Substitutions in an antibody Fv against a Streptomyces LmrA/YxaF-like protein

Target sequence: MAAAEAFARWRSLVHDKLRSSGISESYAHDLAHTVISAIEGAELAAQVFRSKEPLEIAGKRLARLITLHQ

Starting Fv, VH and VL: VH: QVQLVQSGAEVKKPGASVKVSCKASGYTFTYNNINWVRQAPGQGLEWMGWISLNSGITNYAQKVQGRVTMTADTSTSTAYMDLRSLRSDDTAVYYCARLIIEDTPDGYIISAVWGQGTTVTVSS VL: DIVMTQTPLSLSVTPGQPASISCKSSQSLLIIPGYTPLYWYLQKPGQPPQLLIYEASNRASGVPDRFSGSGSGTDFTLKISRVEAEDVGIYYCMQDFQSPRTFGQGTKVEIK

Co-folded model of the target and the binder:
């Protein structure tokens, strides 16, 4: 299914970015799922509230999470 | 304030190896990745790879894969780049750097910073 | 590898006039909304590079507000609203979207 493939591709892109930052394989897998789920939730909230604010907040906070090193 | 201080200039013959050091001060050494970037005379910047100082994981540019080894010694807060089988086109200034800003697990943001550079000349 | 293409490669500017440098990536650099790992550096004569702009549009600490970054996707711009003598040097864009990290060719900015 094309939609499932597109989501999997996006999650893989985030996963690969996390790996390139030194995050372990298992943590990168879990964080990539979390990041994509958070963005999808923020998109829904933006639609419901007719506001870009939820997505802007999520993007800003998740950018810090993606650049976090352990 | 964060500083990266590199070892001095090197002159090498083709086929030799060079090991450049990069000593960090002014912050917790293990919370960052050290990148190595080189610049041939009159040329632009070329990323060579990085090492995670916390985990020791490395990532090398394909162009130097097989000839480079990046290591770190946390007890001395020093990163090293060892480049082997030198060729004349390896003549460059070699920089160690934190290229981007990063967050730490304890909530601080670590600024970008570059070492002063180490000139490596490879000539017959 | 992502190719980063800068234009112009050289720029001669009268003091106090604006300057604009373009950086184009061979593919989109968007990771998620709000995070585009595109960076600008200035290498002044005889010095190592220094970070000016991070994540496309954010000024690094201590960078004057006459510098601004903008752009998204594949097209990015660095602007200097009023060029000063201390701004001379070579400007580079760099992507951290994927390994290997790659730089543009550089844009030399001079005062005429």

The target is a transcriptional regulator LmrA/YxaF-like C-terminal domain-containing protein from an unclassified Streptomyces. The mostly helical site includes a hydrophobic patch around W10, I39 and L62, the basic residues K17 and R64, a loop at G22, and the tail ending in H69 and Q70. Binder residues carry H: or L: for the heavy or light chain, target residues have no prefix, and numbering is sequential along each chain. All structures and binding effects here are computed and would need experiments to confirm them.

L:Y35, in CDR-L1, lies against K17, A63, I66 and T67. Does L:Y35→T make the Fv bind better?

Result: No, predicted binding is far worse, and the starting design remains the current lead. No reliable bound structure emerges. Threonine is probably too short to span the surface the ring covers.

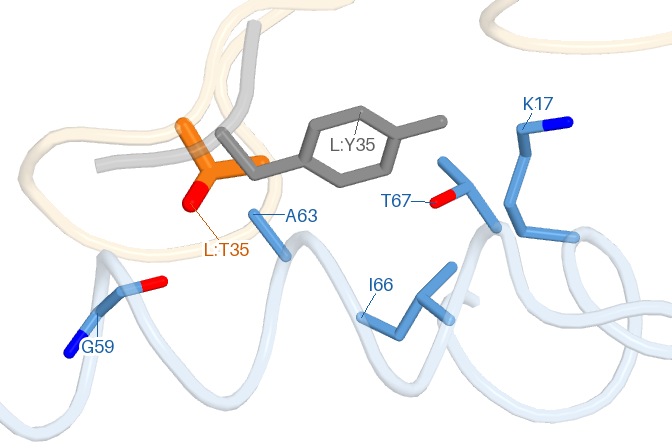
L:Y35→T overlaid on the lead's pose near K17, A63, I66 and T67, with the old side chain gray, the new one orange and target residues blue. In every panel, a dashed line is a polar contact in that particular model; the text follows the consensus of the predictions, so the two can differ.

H:Y31 has no steady target contact, H:N54 touches Q70, and H:P105 touches H69 and Q70. Can H:Y31→F/H:N54→Y/H:P105→G/L:Y35→V, which also replaces that CDR-L1 tyrosine, out-bind the current lead?

Result: No, it is predicted to fall far short, and its placement is uncertain. No single substitution can be blamed, though the threonine mutant suggests that losing the L:Y35 ring could suffice.

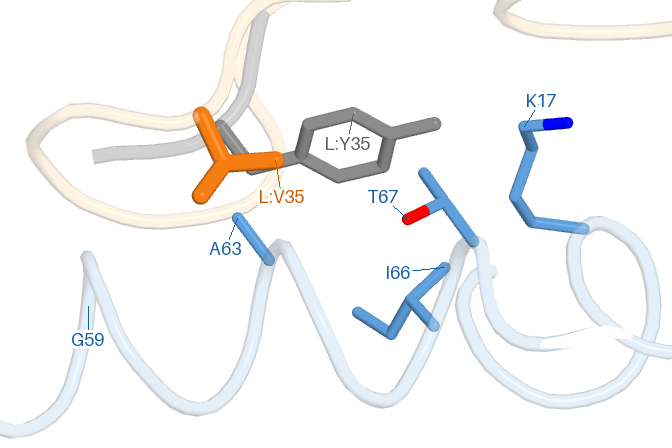
L:Y35→V overlaid on the lead's pose near K17, A63, I66 and T67.

L:G34, in CDR-L1, grazes G59 and A63. Is binding lost with L:G34→R?

Result: Yes, predicted binding declines sharply, leaving no dependable pose. Arginine may not fit so close to the helix, or the loop may need glycine's flexibility.

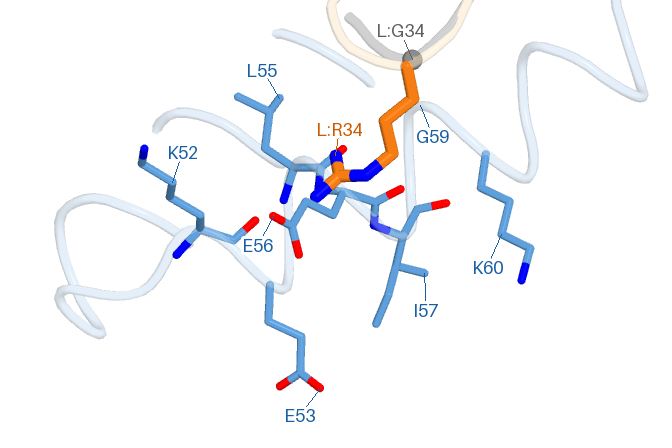
L:G34→R overlaid on the lead's pose near L55, E56, G59 and K60.

H:I101, in CDR-H3, only brushes R64. Does H:I101→M improve binding?

Result: Yes, predicted binding goes up, and this mutant becomes the current lead. Methionine makes no steady target contact, but H:D106 gains a backbone hydrogen bond to R61, H:I110 meets R64 as H:D103 leaves it, and L:R101 no longer sits near the like-charged K17. The benefit seems indirect, perhaps from a resettled loop.

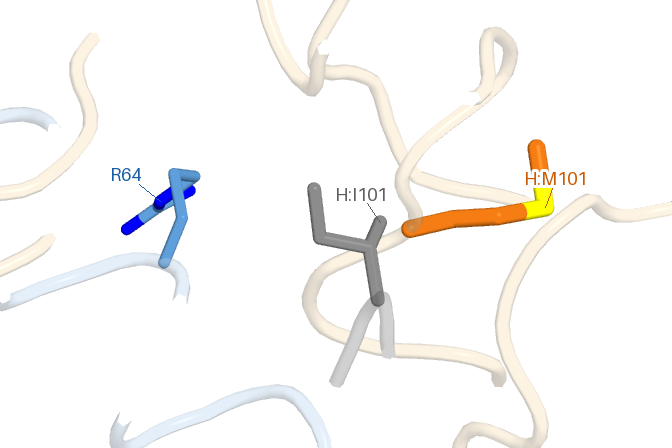
H:I101→M beside R64.

L:E55, in CDR-L2, forms a salt bridge with R64. Can L:E55→K out-bind the current lead?

Result: No, it falls far short in the prediction, with no trustworthy complex. Reversing the charge likely turns attraction to R64 into repulsion.

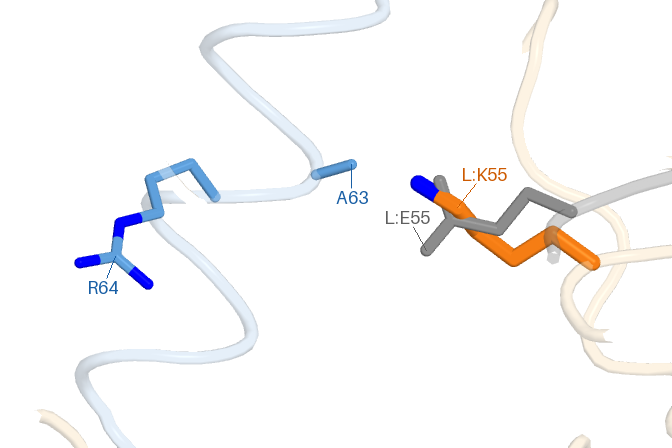
L:E55→K beside A63 and R64.

H:I57 grazes S21 and G22, H:M101 has no steady partner, H:I110 rests on R64, and L:I32 nestles against W10, I39 and L62. Is binding lost with H:I57→L/H:M101→F/H:I110→L/L:I32→G?

Result: Yes, modelled binding drops steeply, and the Fv cannot be placed reliably. Stripping the L:I32 side chain from the hydrophobic patch is a plausible cause, but the other substitutions may contribute.

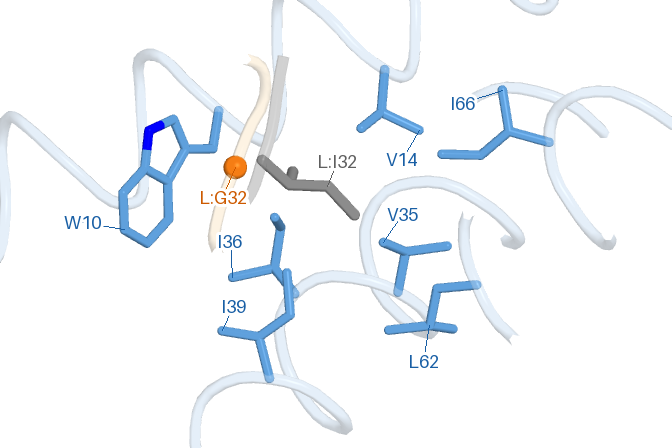
L:I32→G overlaid on the lead's pose near W10, I39 and L62.

L:L30, in CDR-L1, lightly touches W10 and L13. Does L:L30→K strengthen binding?

Result: No, it is predicted to bind far worse, without a convincing pose. Even the rim of this hydrophobic patch may tolerate a charge poorly.

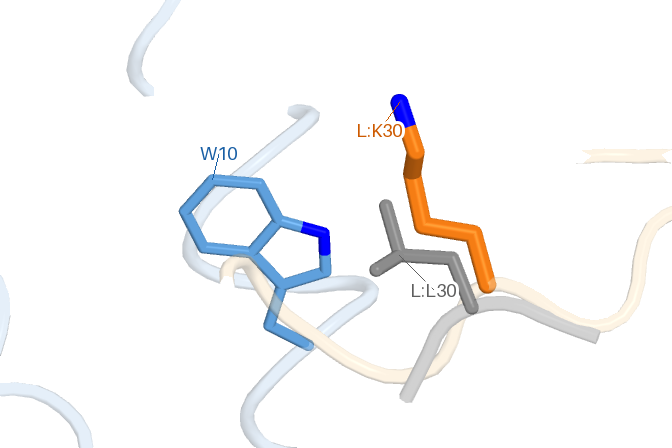
L:L30→K overlaid on the lead's pose near W10.

H:E102, in CDR-H3, now lies against R64 and forms a salt bridge with it. Can H:E102→I out-bind the current lead?

Result: Yes, it is predicted to, and it takes the lead. Isoleucine contacts T67 and L68, H:Y108 gains a backbone hydrogen bond to R64, and L:Y35 loses T67. In this background, nonpolar packing and the new bond apparently outweigh the salt bridge.

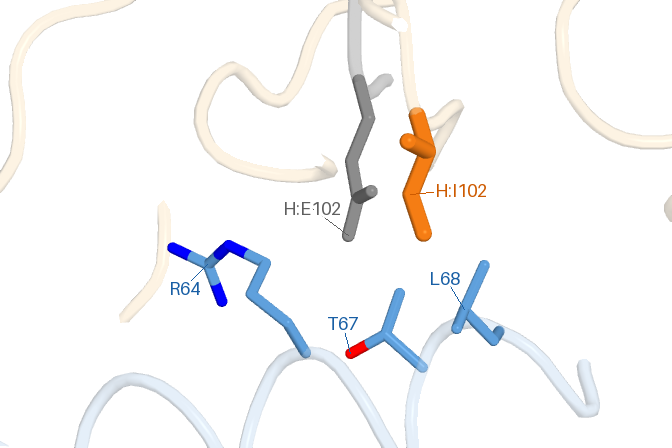
H:E102→I with R64, T67 and L68.

H:Y108 touches K60 and makes that backbone bond to R64. L:I32 and L:P33 sit on the W10 patch, and framework residue L:Y54 skims R64. Is binding lost with H:Y108→L/L:I32→L/L:P33→K/L:Y54→F?

Result: Yes, computed binding falls heavily, with no clear bound arrangement. Trading a rigid proline for a charged lysine beside W10 is a likely culprit, though it is not tested alone.

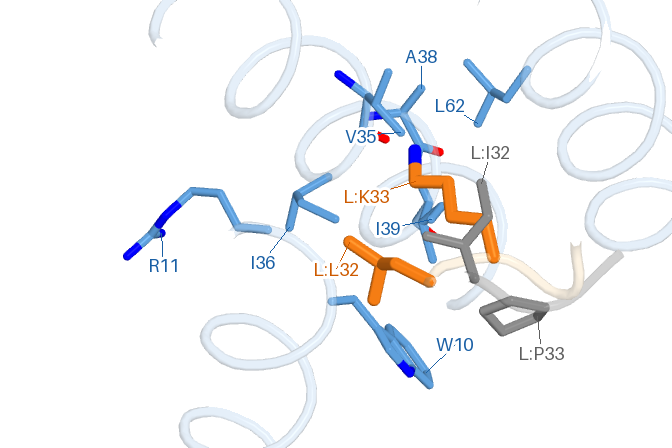
L:I32→L/L:P33→K overlaid on the lead's pose near W10, V35, I39 and L62.

H:N32, in CDR-H1, just reaches T67 and Q70. Does H:N32→Y make the Fv bind better?

Result: No, predicted binding is worse. The tyrosine finds no steady partner here. Despite some new packing elsewhere, CDR-H3 loses backbone hydrogen bonds to R61 and R64, and L:R101 again approaches K17. In this background, the larger ring may shift the binder unfavorably.

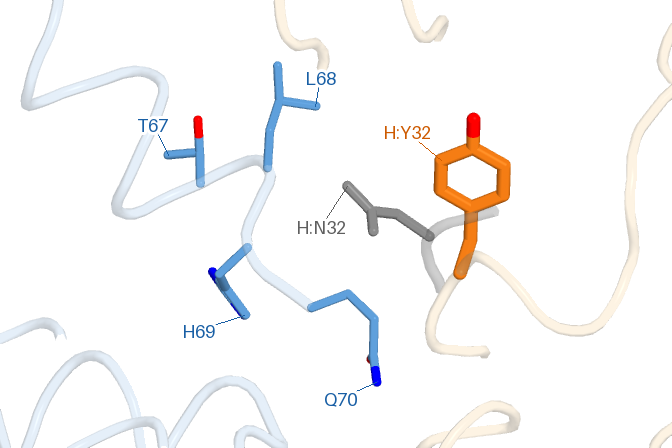
H:N32→Y with T67, L68, H69 and Q70.

H:I57, in CDR-H2, makes glancing contact with G22. Can H:I57→L out-bind the current lead?

Result: No, the prediction is about a tie, and the substitution is not kept. Leucine sits more closely on G22, but H:Y108 loses its backbone bond to R64, and the effects may cancel.

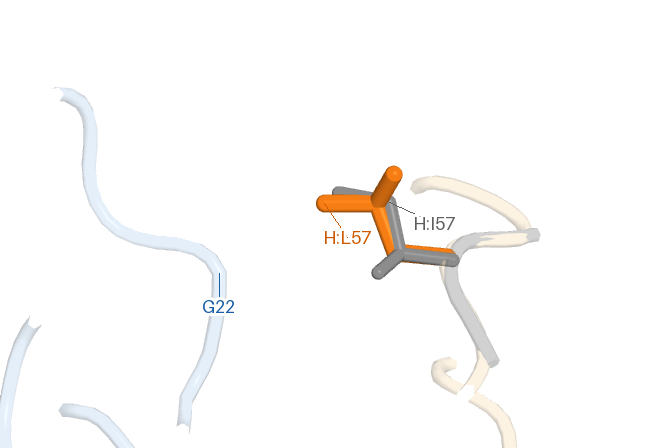
H:I57→L beside G22.

L:D96, in CDR-L3, holds K17 through a salt bridge and a backbone hydrogen bond, and also hydrogen-bonds to Q70. Is binding lost with L:D96→S?

Result: Yes, predicted binding declines greatly, and no credible pose remains. Short, neutral serine presumably cannot replace the carboxylate that pairs with K17.

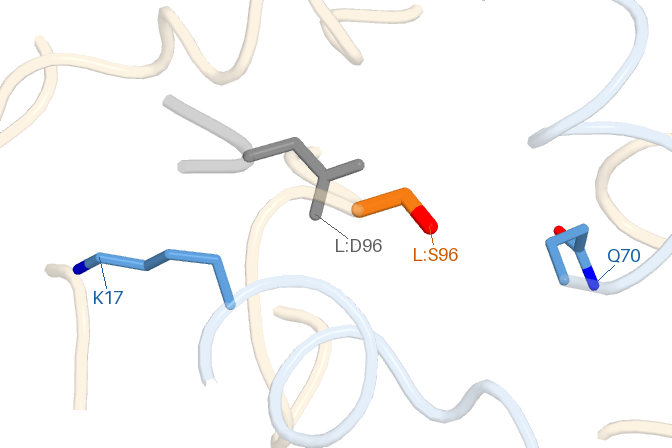
L:D96→S with K17 and Q70.

H:I102 rests on T67 and L68, while H:N32 grazes T67 and Q70, L:L30 grazes L13, and L:R101 grazes Q70. Does H:N32→Y/H:I102→E/L:L30→F/L:R101→K improve binding?

Result: Yes, predicted binding rises greatly, and all four substitutions pass into the current lead. H:Y32 now lies against H69 and Q70, while its neighbors H:Y31 and H:N33 gain backbone hydrogen bonds to H69. H:E102 restores its salt bridge with R64, although CDR-H3 loses backbone bonds to that residue. L:F30 meets W10, and L:K101 only brushes Q70.

Alone, H:N32→Y is unfavorable, and H:I102→E undoes an earlier gain, so their value appears to depend on context. Aromatic packing at W10 may help seat the Fv so that CDR-H1 reaches the tail, but the credit belongs to the combination.

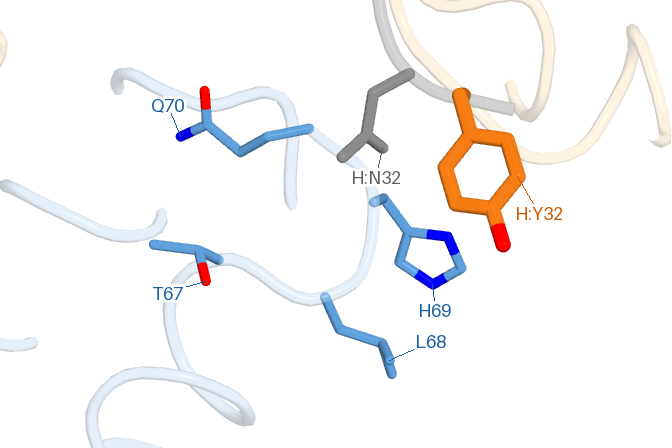
H:N32→Y with T67, L68, H69 and Q70.

H:Y108, in CDR-H3, leans on K60. Can H:Y108→L out-bind the current lead?

Result: No, it is predicted to fall short. Leucine merely skims R61, and CDR-H1 loses contacts with H69. The ring, lying along the lysine side chain, may help hold the heavy chain in position.

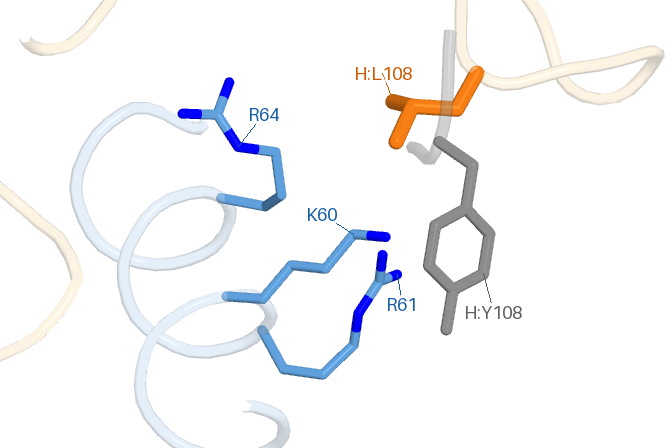
H:Y108→L with K60, R61 and R64.

H:W50, in CDR-H2, covers S21 and G22. Is binding lost with H:W50→F?

Result: No, predicted binding improves, and this mutant becomes the current lead. Phenylalanine touches S20 as well as S21 and G22. H:S55 gains a hydrogen bond to the G22 backbone, H:I57 closes onto G22, and H:N33 meets Q70. The smaller ring probably lets CDR-H2 approach these small residues more closely.

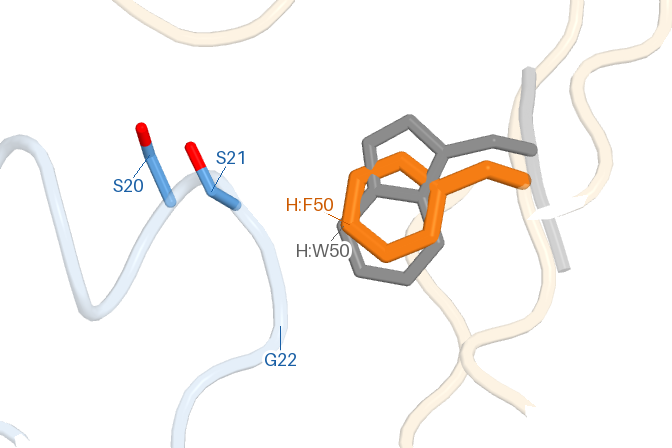
H:W50→F with S20, S21 and G22.

The best design overall carries H:N32→Y/H:W50→F/H:I101→M/L:L30→F/L:R101→K. It is predicted to bind far better than the start, with a confidently modelled interface.

Final Fv: VH: QVQLVQSGAEVKKPGASVKVSCKASGYTFTYYNINWVRQAPGQGLEWMGFISLNSGITNYAQKVQGRVTMTADTSTSTAYMDLRSLRSDDTAVYYCARLIMEDTPDGYIISAVWGQGTTVTVSS VL: DIVMTQTPLSLSVTPGQPASISCKSSQSLFIIPGYTPLYWYLQKPGQPPQLLIYEASNRASGVPDRFSGSGSGTDFTLKISRVEAEDVGIYYCMQDFQSPKTFGQGTKVEIK

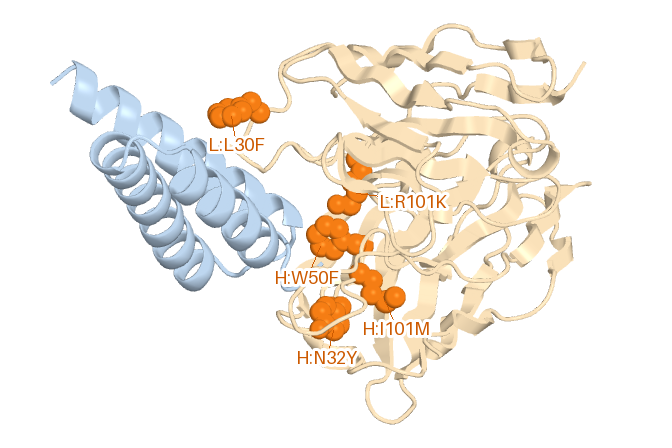
The whole final complex, with the target pale blue, the binder pale orange and side chains that differ from the start as orange spheres.

Against this target, the predictions favor a hydrophobic CDR-L1: L:F30, L:I32 and L:P33 on the W10 patch, tiny L:G34 beside the helix, and aromatic L:Y35 across K17, A63 and I66. Support for the first three comes from contacts and combined mutants. They also favor acidic partners for the basic residues, L:D96 for K17 and L:E55 for R64.

On the heavy chain, they favor the compact ring of H:F50 at S20 to G22, flexible H:M101 within CDR-H3, and aromatic H:Y108 on K60. H:Y32 at the tail and H:E102 at R64 are favored only in combination with other substitutions. The changes to avoid are adding positive charge to CDR-L1, shrinking its packing side chains, and removing either light-chain salt bridge.